# Design review: a nanobody against Carrier domain-containing protein

Target, Carrier domain-containing protein: MASDRDELINQLTEFIQERLLAEPDAQGIAPDTPLLEWGILTSINTAQLLTFIRDELGTNIPPTELTGTNFQNLDSITDLLLSLRTPAH

Starting nanobody, numbered sequentially along the chain: QLQLVESGGGLVQAGGSMRLSCAASGTIGDYSVGWHRQAPGKQRELVAKILIPFIDYDDSVKGRFTISRDNTKNTVYLQMNSLKVEDTAVYYCAAYLPRPGEEEYWGQGTQVTVSS

Computed backbone of the complex, before any changes:
Amino acid sequence: MASDRDELINQLTEFIQERLLAEPDAQGIAPDTPLLEWGILTSINTAQLLTFIRDELGTNIPPTELTGTNFQNLDSITDLLLSLRTPAH
Amino acid sequence: QLQLVESGGGLVQAGGSMRLSCAASGTIGDYSVGWHRQAPGKQRELVAKILIPFIDYDDSVKGRFTISRDNTKNTVYLQMNSLKVEDTAVYYCAAYLPRPGEEEYWGQGTQVTVSS
């Protein structure tokens, strides 16, 4: 059974590659691909990503967590989402 | 070509406040805009940056400095509170587009001097 982390990375990867990049033959992205530095995430398509996370993944990201550090790549986004989904036992 | 002009610098006592402005000659839309500073004899360092909705701060200024943006005026602000002598530097505004990441535009700098 895939871990919650692996499932989340796969969902985010699929969303970015298929719904944001709009390049069906585009080279795939990896968990450490620099989304902000390479311009993959822009101000416009970040709003679409945040809507996907809220509506389809069920997570609301507090405004204080909207940092370039947290959104630099899929690894950092996934770590943030995991921390918000299961804040403590 | 985007031109950036900083203003608001000057002399202030430690513990005081100051607001810097960075006015752009055109729409700053998808630009990443940052404030950098260079103290005498030191390398230029990033202080704060904004790429809506993302905001990042250097640890030395968290809780004291606030970056903000007014798109209707094409202006980015740096509000500096609880100023310390070590904040003394020339403050530069810089902008770059996040695609290729190779274009950078810099202002002329504004001096901030914090006296004890």

Every structure and outcome here reflects a computed view of the interface, and none is a laboratory measurement.

## 1. Asp56 to Leu

When the binder's Asp56 was changed to Leu, predicted binding fell far below that of the starting design, which remained the template (the best design so far). In CDR2, Asp56 had rested against target Thr67 and Gly68 and hydrogen bonded to the Gly68 and Thr69 backbone and the Thr69 side chain. Leucine's side chain cannot form such bonds, which probably explains why the variant had no reliable bound position.

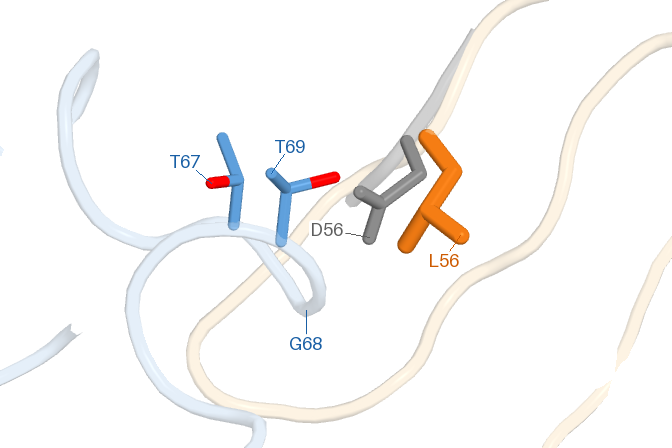
Asp56 to Leu laid onto the template's pose, with the old side chain gray, the new one orange, and target Thr67, Gly68 and Thr69 blue. Only one of the repeated predictions is pictured each time, with dashes for its possible hydrogen bonds; a bond that most other predictions lack is treated as absent in the text.

## 2. Phe54 to Asn

Introducing Phe54 to Asn into the binder sharply lowered its predicted affinity. The CDR2 phenyl ring had lain among target Leu36, Thr46, Leu66, Thr67 and Phe71, whereas the variant could not be placed with confidence. A small polar amide was likely a poor fit for this largely nonpolar patch.

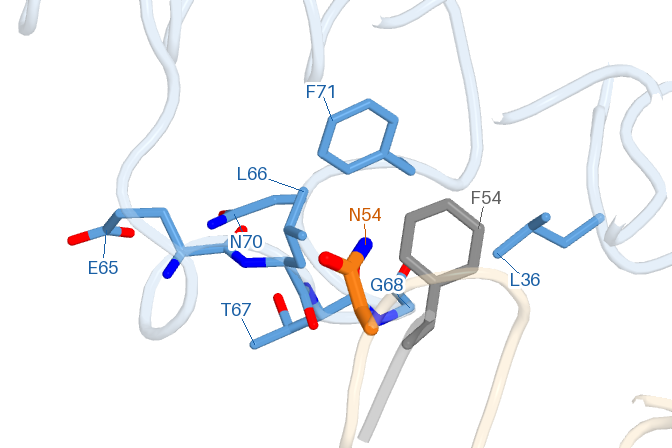
Phe54 to Asn laid onto the template's pose, with target residues including Leu36, Leu66, Thr67 and Phe71.

## 3. Phe54 to Val

The binder with Phe54 to Val was predicted to underperform the template by a wide margin. Valine kept the position nonpolar, yet again no dependable complex emerged. Hydrophobicity alone seemed insufficient, and the ring's size and shape probably let it reach target Leu36, Leu66 and Phe71 at once.

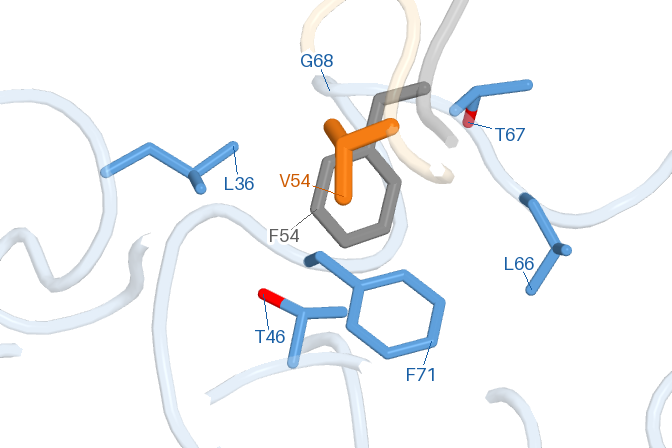
Phe54 to Val among target Leu36, Thr46, Leu66, Thr67, Gly68 and Phe71.

## 4. Asp56 to Asn

In modelled binding, the Asp56 to Asn variant was severely impaired. Asparagine is about the size of aspartate, but it is neutral and trades one oxygen acceptor for an NH2 donor. The binder's placement became uncertain, suggesting that target Gly68 and Thr69 favored a carboxylate, which is well suited to accepting bonds from backbone NH groups and a hydroxyl.

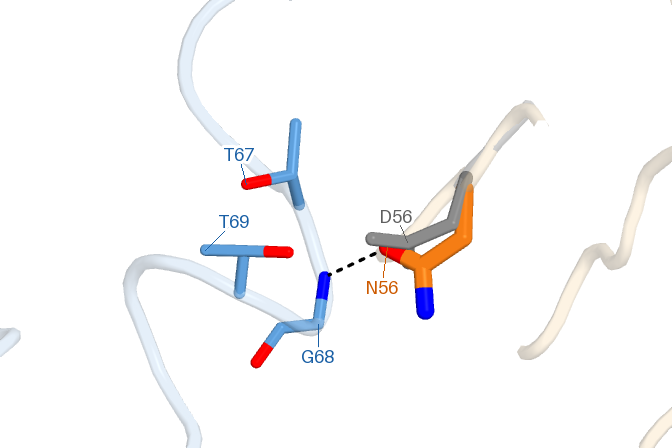
Asp56 to Asn beside target Thr67, Gly68 and Thr69.

## 5. Pro53 to Ile

For the binder in complex with the target, Pro53 to Ile was predicted to be a strongly affinity-enhancing change. Proline at this CDR2 position had touched only target Thr46, while isoleucine also reached Leu66. Nearby, binder Leu51 gained contact with target Leu36, and binder Ile52 settled against target Thr42 and Ser43. The larger side chain probably covered more nonpolar surface, and removing proline's backbone constraint may have helped the loop fit. This variant became the template.

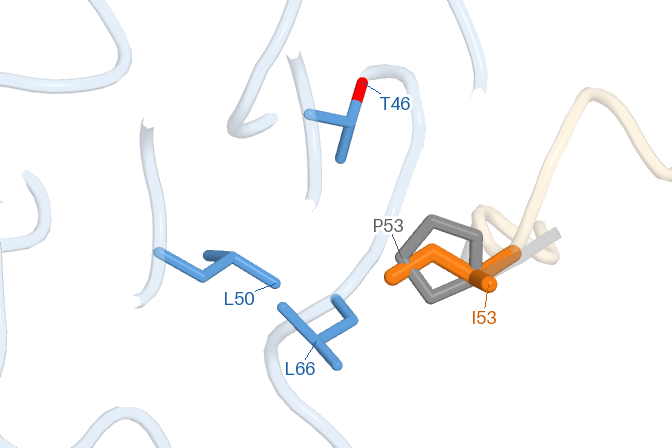
Pro53 to Ile with target Thr46, Leu50 and Leu66.

## 6. Ile52 to His

With Ile52 changed to His in CDR2, predicted binding went up. Isoleucine had leaned on target Thr42, Ser43 and Thr46. Histidine kept the first two contacts and added hydrogen bonds to Ser43 and the backbone of target Leu41. Its polar ring appeared to suit this hydroxyl-rich stretch better than a hydrocarbon did, and His52 joined Ile53 in the template.

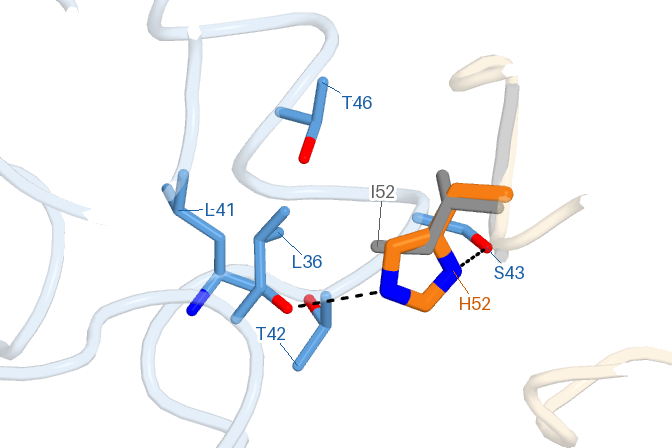
Ile52 to His with target Leu36, Leu41, Thr42, Ser43 and Thr46.

## 7. Asp56 to Tyr

Introducing Asp56 to Tyr greatly reduced the binder's computed affinity. No trustworthy bound arrangement was found, even with His52 and Ile53 in place. Tyrosine can hydrogen bond, but a hydroxyl at the end of a bulky ring presumably could not stand in for a compact carboxylate at target Gly68 and Thr69.

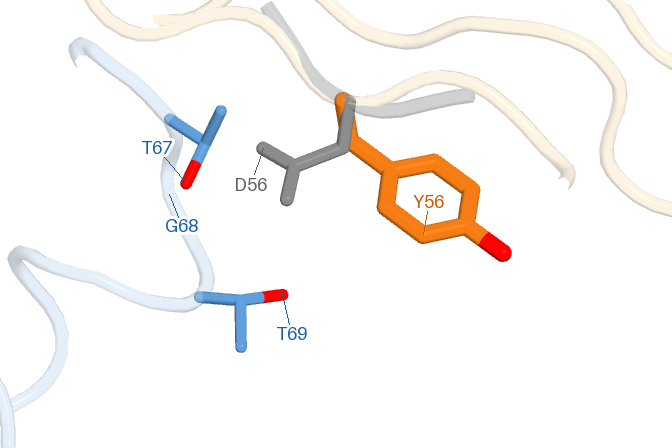
Asp56 to Tyr next to target Thr67, Gly68 and Thr69.

## 8. Pro98 to Lys

The binder with Pro98 to Lys fell far short of the template in predicted binding. In CDR3, Pro98 had sat against target Glu37 and shared a main-chain hydrogen bond with Gly39, while lysine only grazed target Glu37 and Trp38. Binder Tyr96 also lost its packing and hydrogen bond with Glu37, and binder Ile53 lost contact with target Leu66. Proline's rigidity may have held CDR3 in a useful shape, and a positive charge near Glu37 did not make up for its removal.

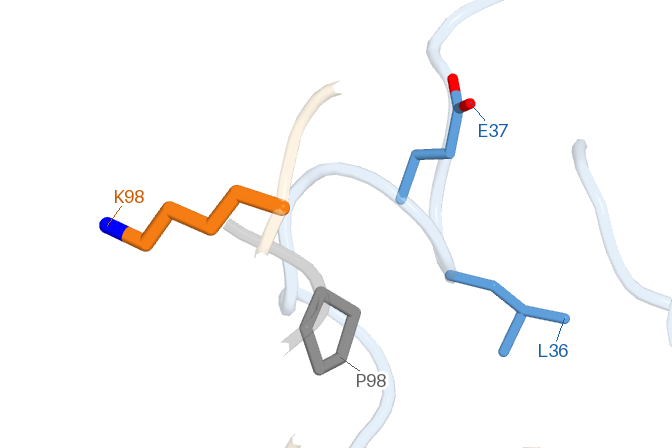
Pro98 to Lys near target Leu36 and Glu37.

## 9. His52 to Val

As for expected binding, the His52 to Val variant was much weaker. Valine touched target Thr42, Ser43 and Thr46, as isoleucine once had, but the hydrogen bonds to Leu41 and Ser43 disappeared. Contact between binder Ile53 and target Leu66 went too. This supported the view that histidine's advantage lay in its polar bonds.

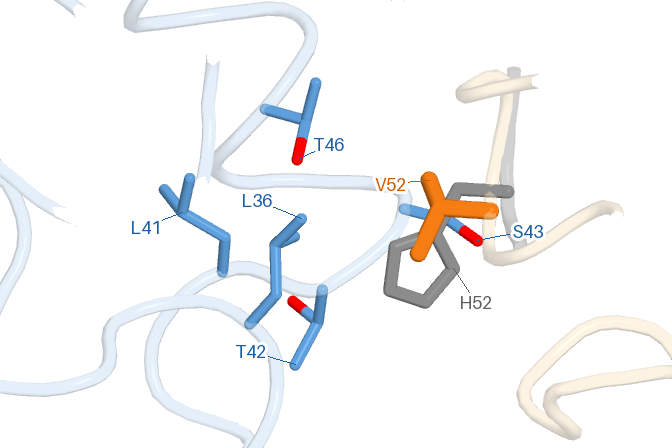
His52 to Val with target Leu36, Leu41, Thr42, Ser43 and Thr46.

## 10. Ile55 to Thr

In the modelled complex, Ile55 to Thr was a strongly affinity-reducing replacement. This CDR2 position kept its main-chain hydrogen bond with target Leu66. The losses lay elsewhere, as binder Ile53 no longer met Leu66 and binder Tyr96 gave up its packing and hydrogen bond with target Glu37. Isoleucine may have supported the loop's shape in a way that a smaller, more polar residue could not.

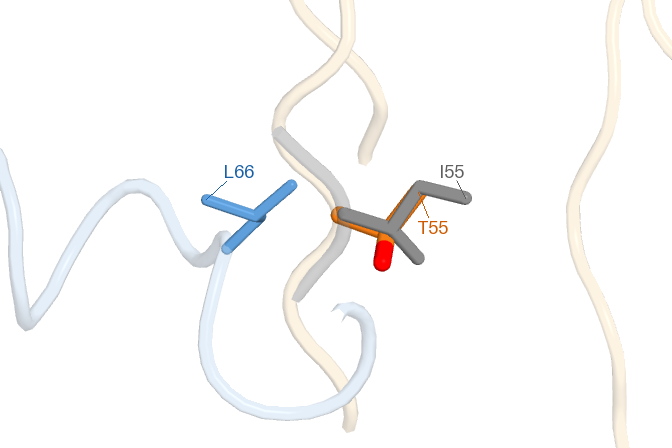
Ile55 to Thr beside target Leu66.

## 11. Phe54 to Ile

When Phe54 was changed to Ile, predicted binding dropped steeply. Isoleucine still met target Leu66, Thr67 and Phe71, but missed Leu36, Thr46 and Gly68, which the ring had reached in the template. Binder Asp56 also lost its packing against Gly68 and its hydrogen bonds to target Thr69. New bonds from binder Asp30 and the Gly29 backbone to target Ser43 did not compensate. The ring probably both filled its patch and helped position Asp56.

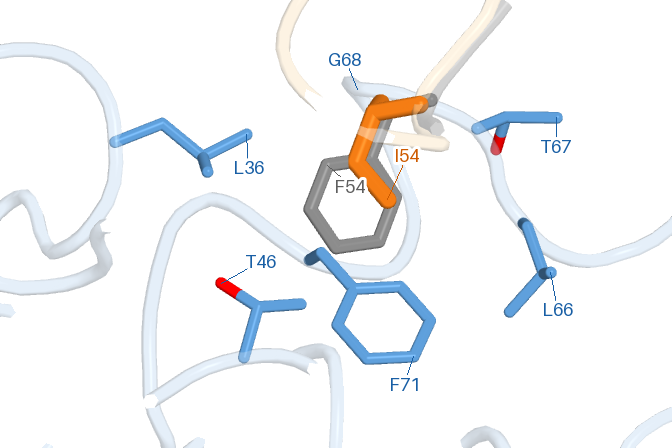
Phe54 to Ile among target Leu36, Thr46, Leu66, Thr67, Gly68 and Phe71.

## 12. Leu51 to Ile

Introducing Leu51 to Ile into CDR2 lowered predicted affinity by a large amount. Leucine had rested on target Leu36, but its isomer made no consistent contact with the target. Binder Tyr96 and Pro98 also lost their contacts with target Glu37. Since the two side chains are equal in size, branching closer to the backbone was the likely problem.

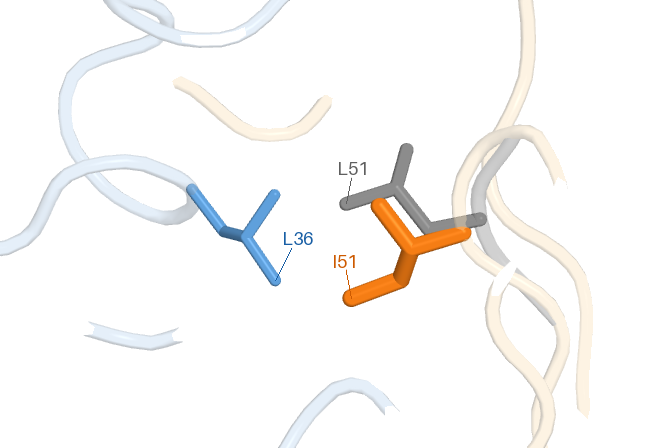
Leu51 to Ile near target Leu36.

## 13. Asp56 to Phe

The binder with Asp56 to Phe was computed to bind far less well than the template. Like the tyrosine variant, it had no well-defined place on the target. A phenyl ring adds bulk while offering no oxygen to target Gly68 and Thr69, and either feature could have disrupted the fit.

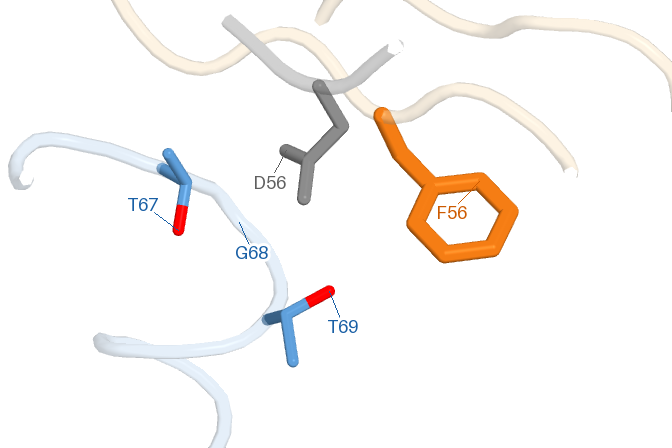
Asp56 to Phe alongside target Thr67, Gly68 and Thr69.

## 14. Asp56 to Glu

In predicted binding, the Asp56 to Glu variant was heavily impaired. Glutamate preserved the charge and the hydrogen bonds to target Gly68 and Thr69, but no longer nestled against Thr67 and Gly68. Binder Tyr96 also stopped packing against target Glu37. A carboxylate seemed enough to retain a defined complex, while the extra methylene probably spoiled the close fit.

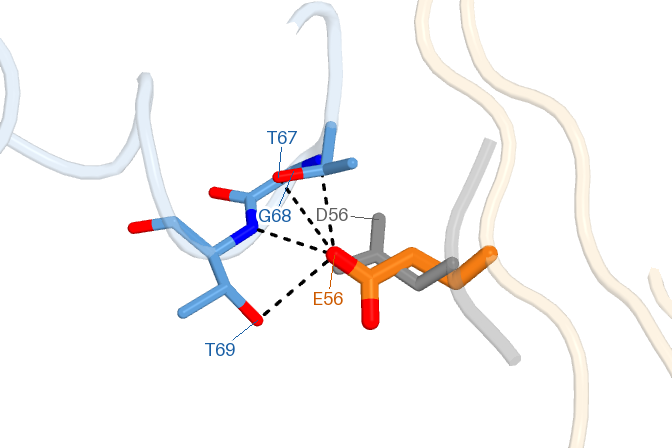
Asp56 to Glu with target Thr67, Gly68 and Thr69.

## 15. Glu102 to Gly

For the bound nanobody, Glu102 to Gly was predicted to be an affinity-enhancing change. Neither residue at this CDR3 position made lasting contact with the target, and binder Tyr96 lost its hydrogen bond to target Glu37, so the contacts did not explain the gain. Added loop freedom or less negative charge facing an acidic target might have contributed. Gly102 was carried into the template with His52 and Ile53.

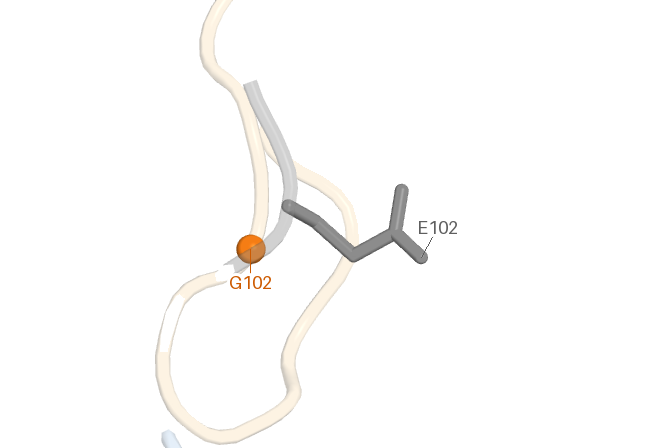
Glu102 to Gly, with no target residue close enough to be drawn.

## 16. Ile55 to Ser

Once Ile55 was changed to Ser, modelled binding went down sharply. The main-chain hydrogen bond with target Leu66 survived, leaving no explanation in the contacts. Together with the threonine result, this suggested an indirect need for a larger nonpolar side chain at this point in CDR2.

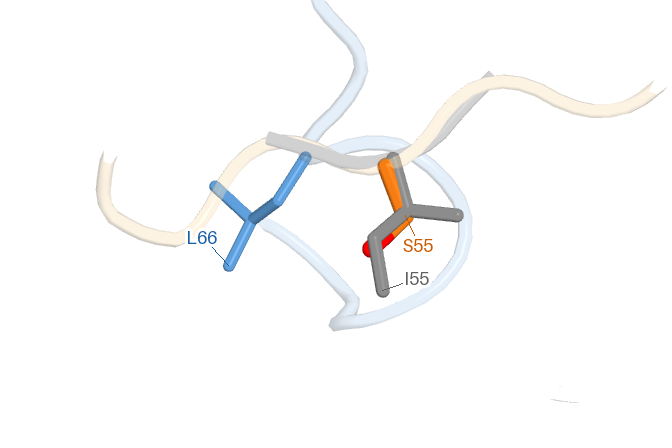
Ile55 to Ser beside target Leu66.

## 17. Asp56 to Ser

Introducing Asp56 to Ser cost the binder much of its expected affinity, and its position on the target became uncertain. Serine is small and polar, but one neutral hydroxyl probably lacked the reach and charge to reproduce aspartate's bonds with target Gly68 and Thr69.

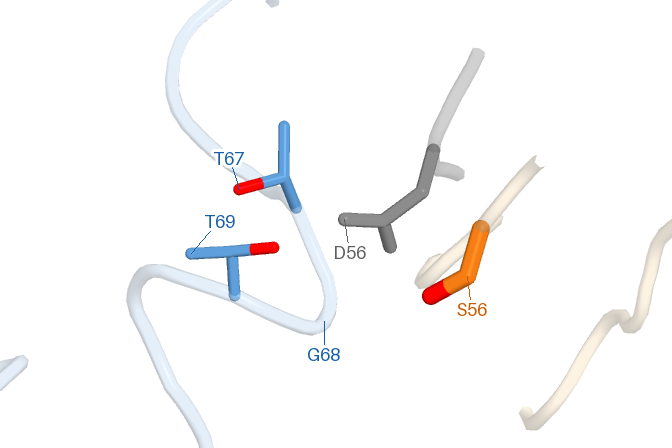
Asp56 to Ser next to target Thr67, Gly68 and Thr69.

## 18. Arg99 to Tyr

The binder with Arg99 to Tyr was predicted to trail the template by a long way. Both residues at this CDR3 position formed the same main-chain hydrogen bond with target Glu37, so the contacts left the drop unexplained. Arginine's positive charge may have provided a longer-range attraction that tyrosine lacked.

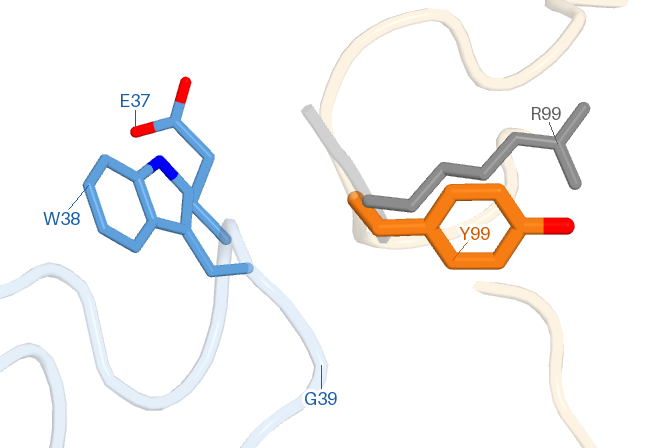
Arg99 to Tyr with target Glu37, Trp38 and Gly39.

## The resulting design

The best design overall was variant 15, which combined Ile52 to His, Pro53 to Ile and Glu102 to Gly. Its interface was modelled with confidence, and its predicted binding was far better than that of the starting nanobody.

Final sequence: QLQLVESGGGLVQAGGSMRLSCAASGTIGDYSVGWHRQAPGKQRELVAKILHIFIDYDDSVKGRFTISRDNTKNTVYLQMNSLKVEDTAVYYCAAYLPRPGGEEYWGQGTQVTVSS

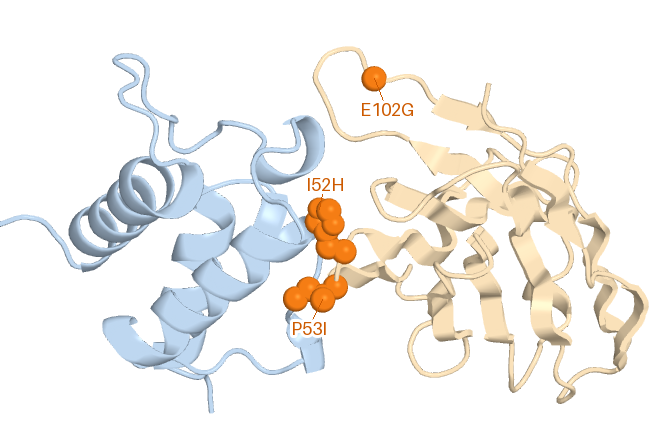
The whole final complex, with the target pale blue, the binder pale orange and the side chains that differ from the start as orange spheres.

## What this target wants from a binder

The predictions favored an interface carried by CDR2 and anchored by binder Phe54 and Asp56. Position 54 did best with a large aromatic ring against target Leu36, Thr46, Leu66, Thr67 and Phe71. Position 56 called for a short carboxylate at target Gly68 and Thr69, and even asparagine and glutamate fared far worse. Around these anchors, the preferred binder residues were leucine at 51 against target Leu36, a hydrogen-bonding histidine at 52 toward target Leu41 and Ser43, and a nonpolar isoleucine at 53 across target Thr46 and Leu66. Isoleucine was also favored at 55, although its contact ran through the backbone.

In CDR3, binder Tyr96, Pro98, Arg99 and Pro100 met the target from Glu37 to Gly39. The predictions favored keeping proline at 98 and arginine at 99, with glycine over glutamate at 102, while positions 96 and 100 were not varied. They argued against shrinking Phe54, replacing Asp56, moving the branch point at 51, using an aliphatic residue at 52, or putting proline at 53 or a small polar residue at 55.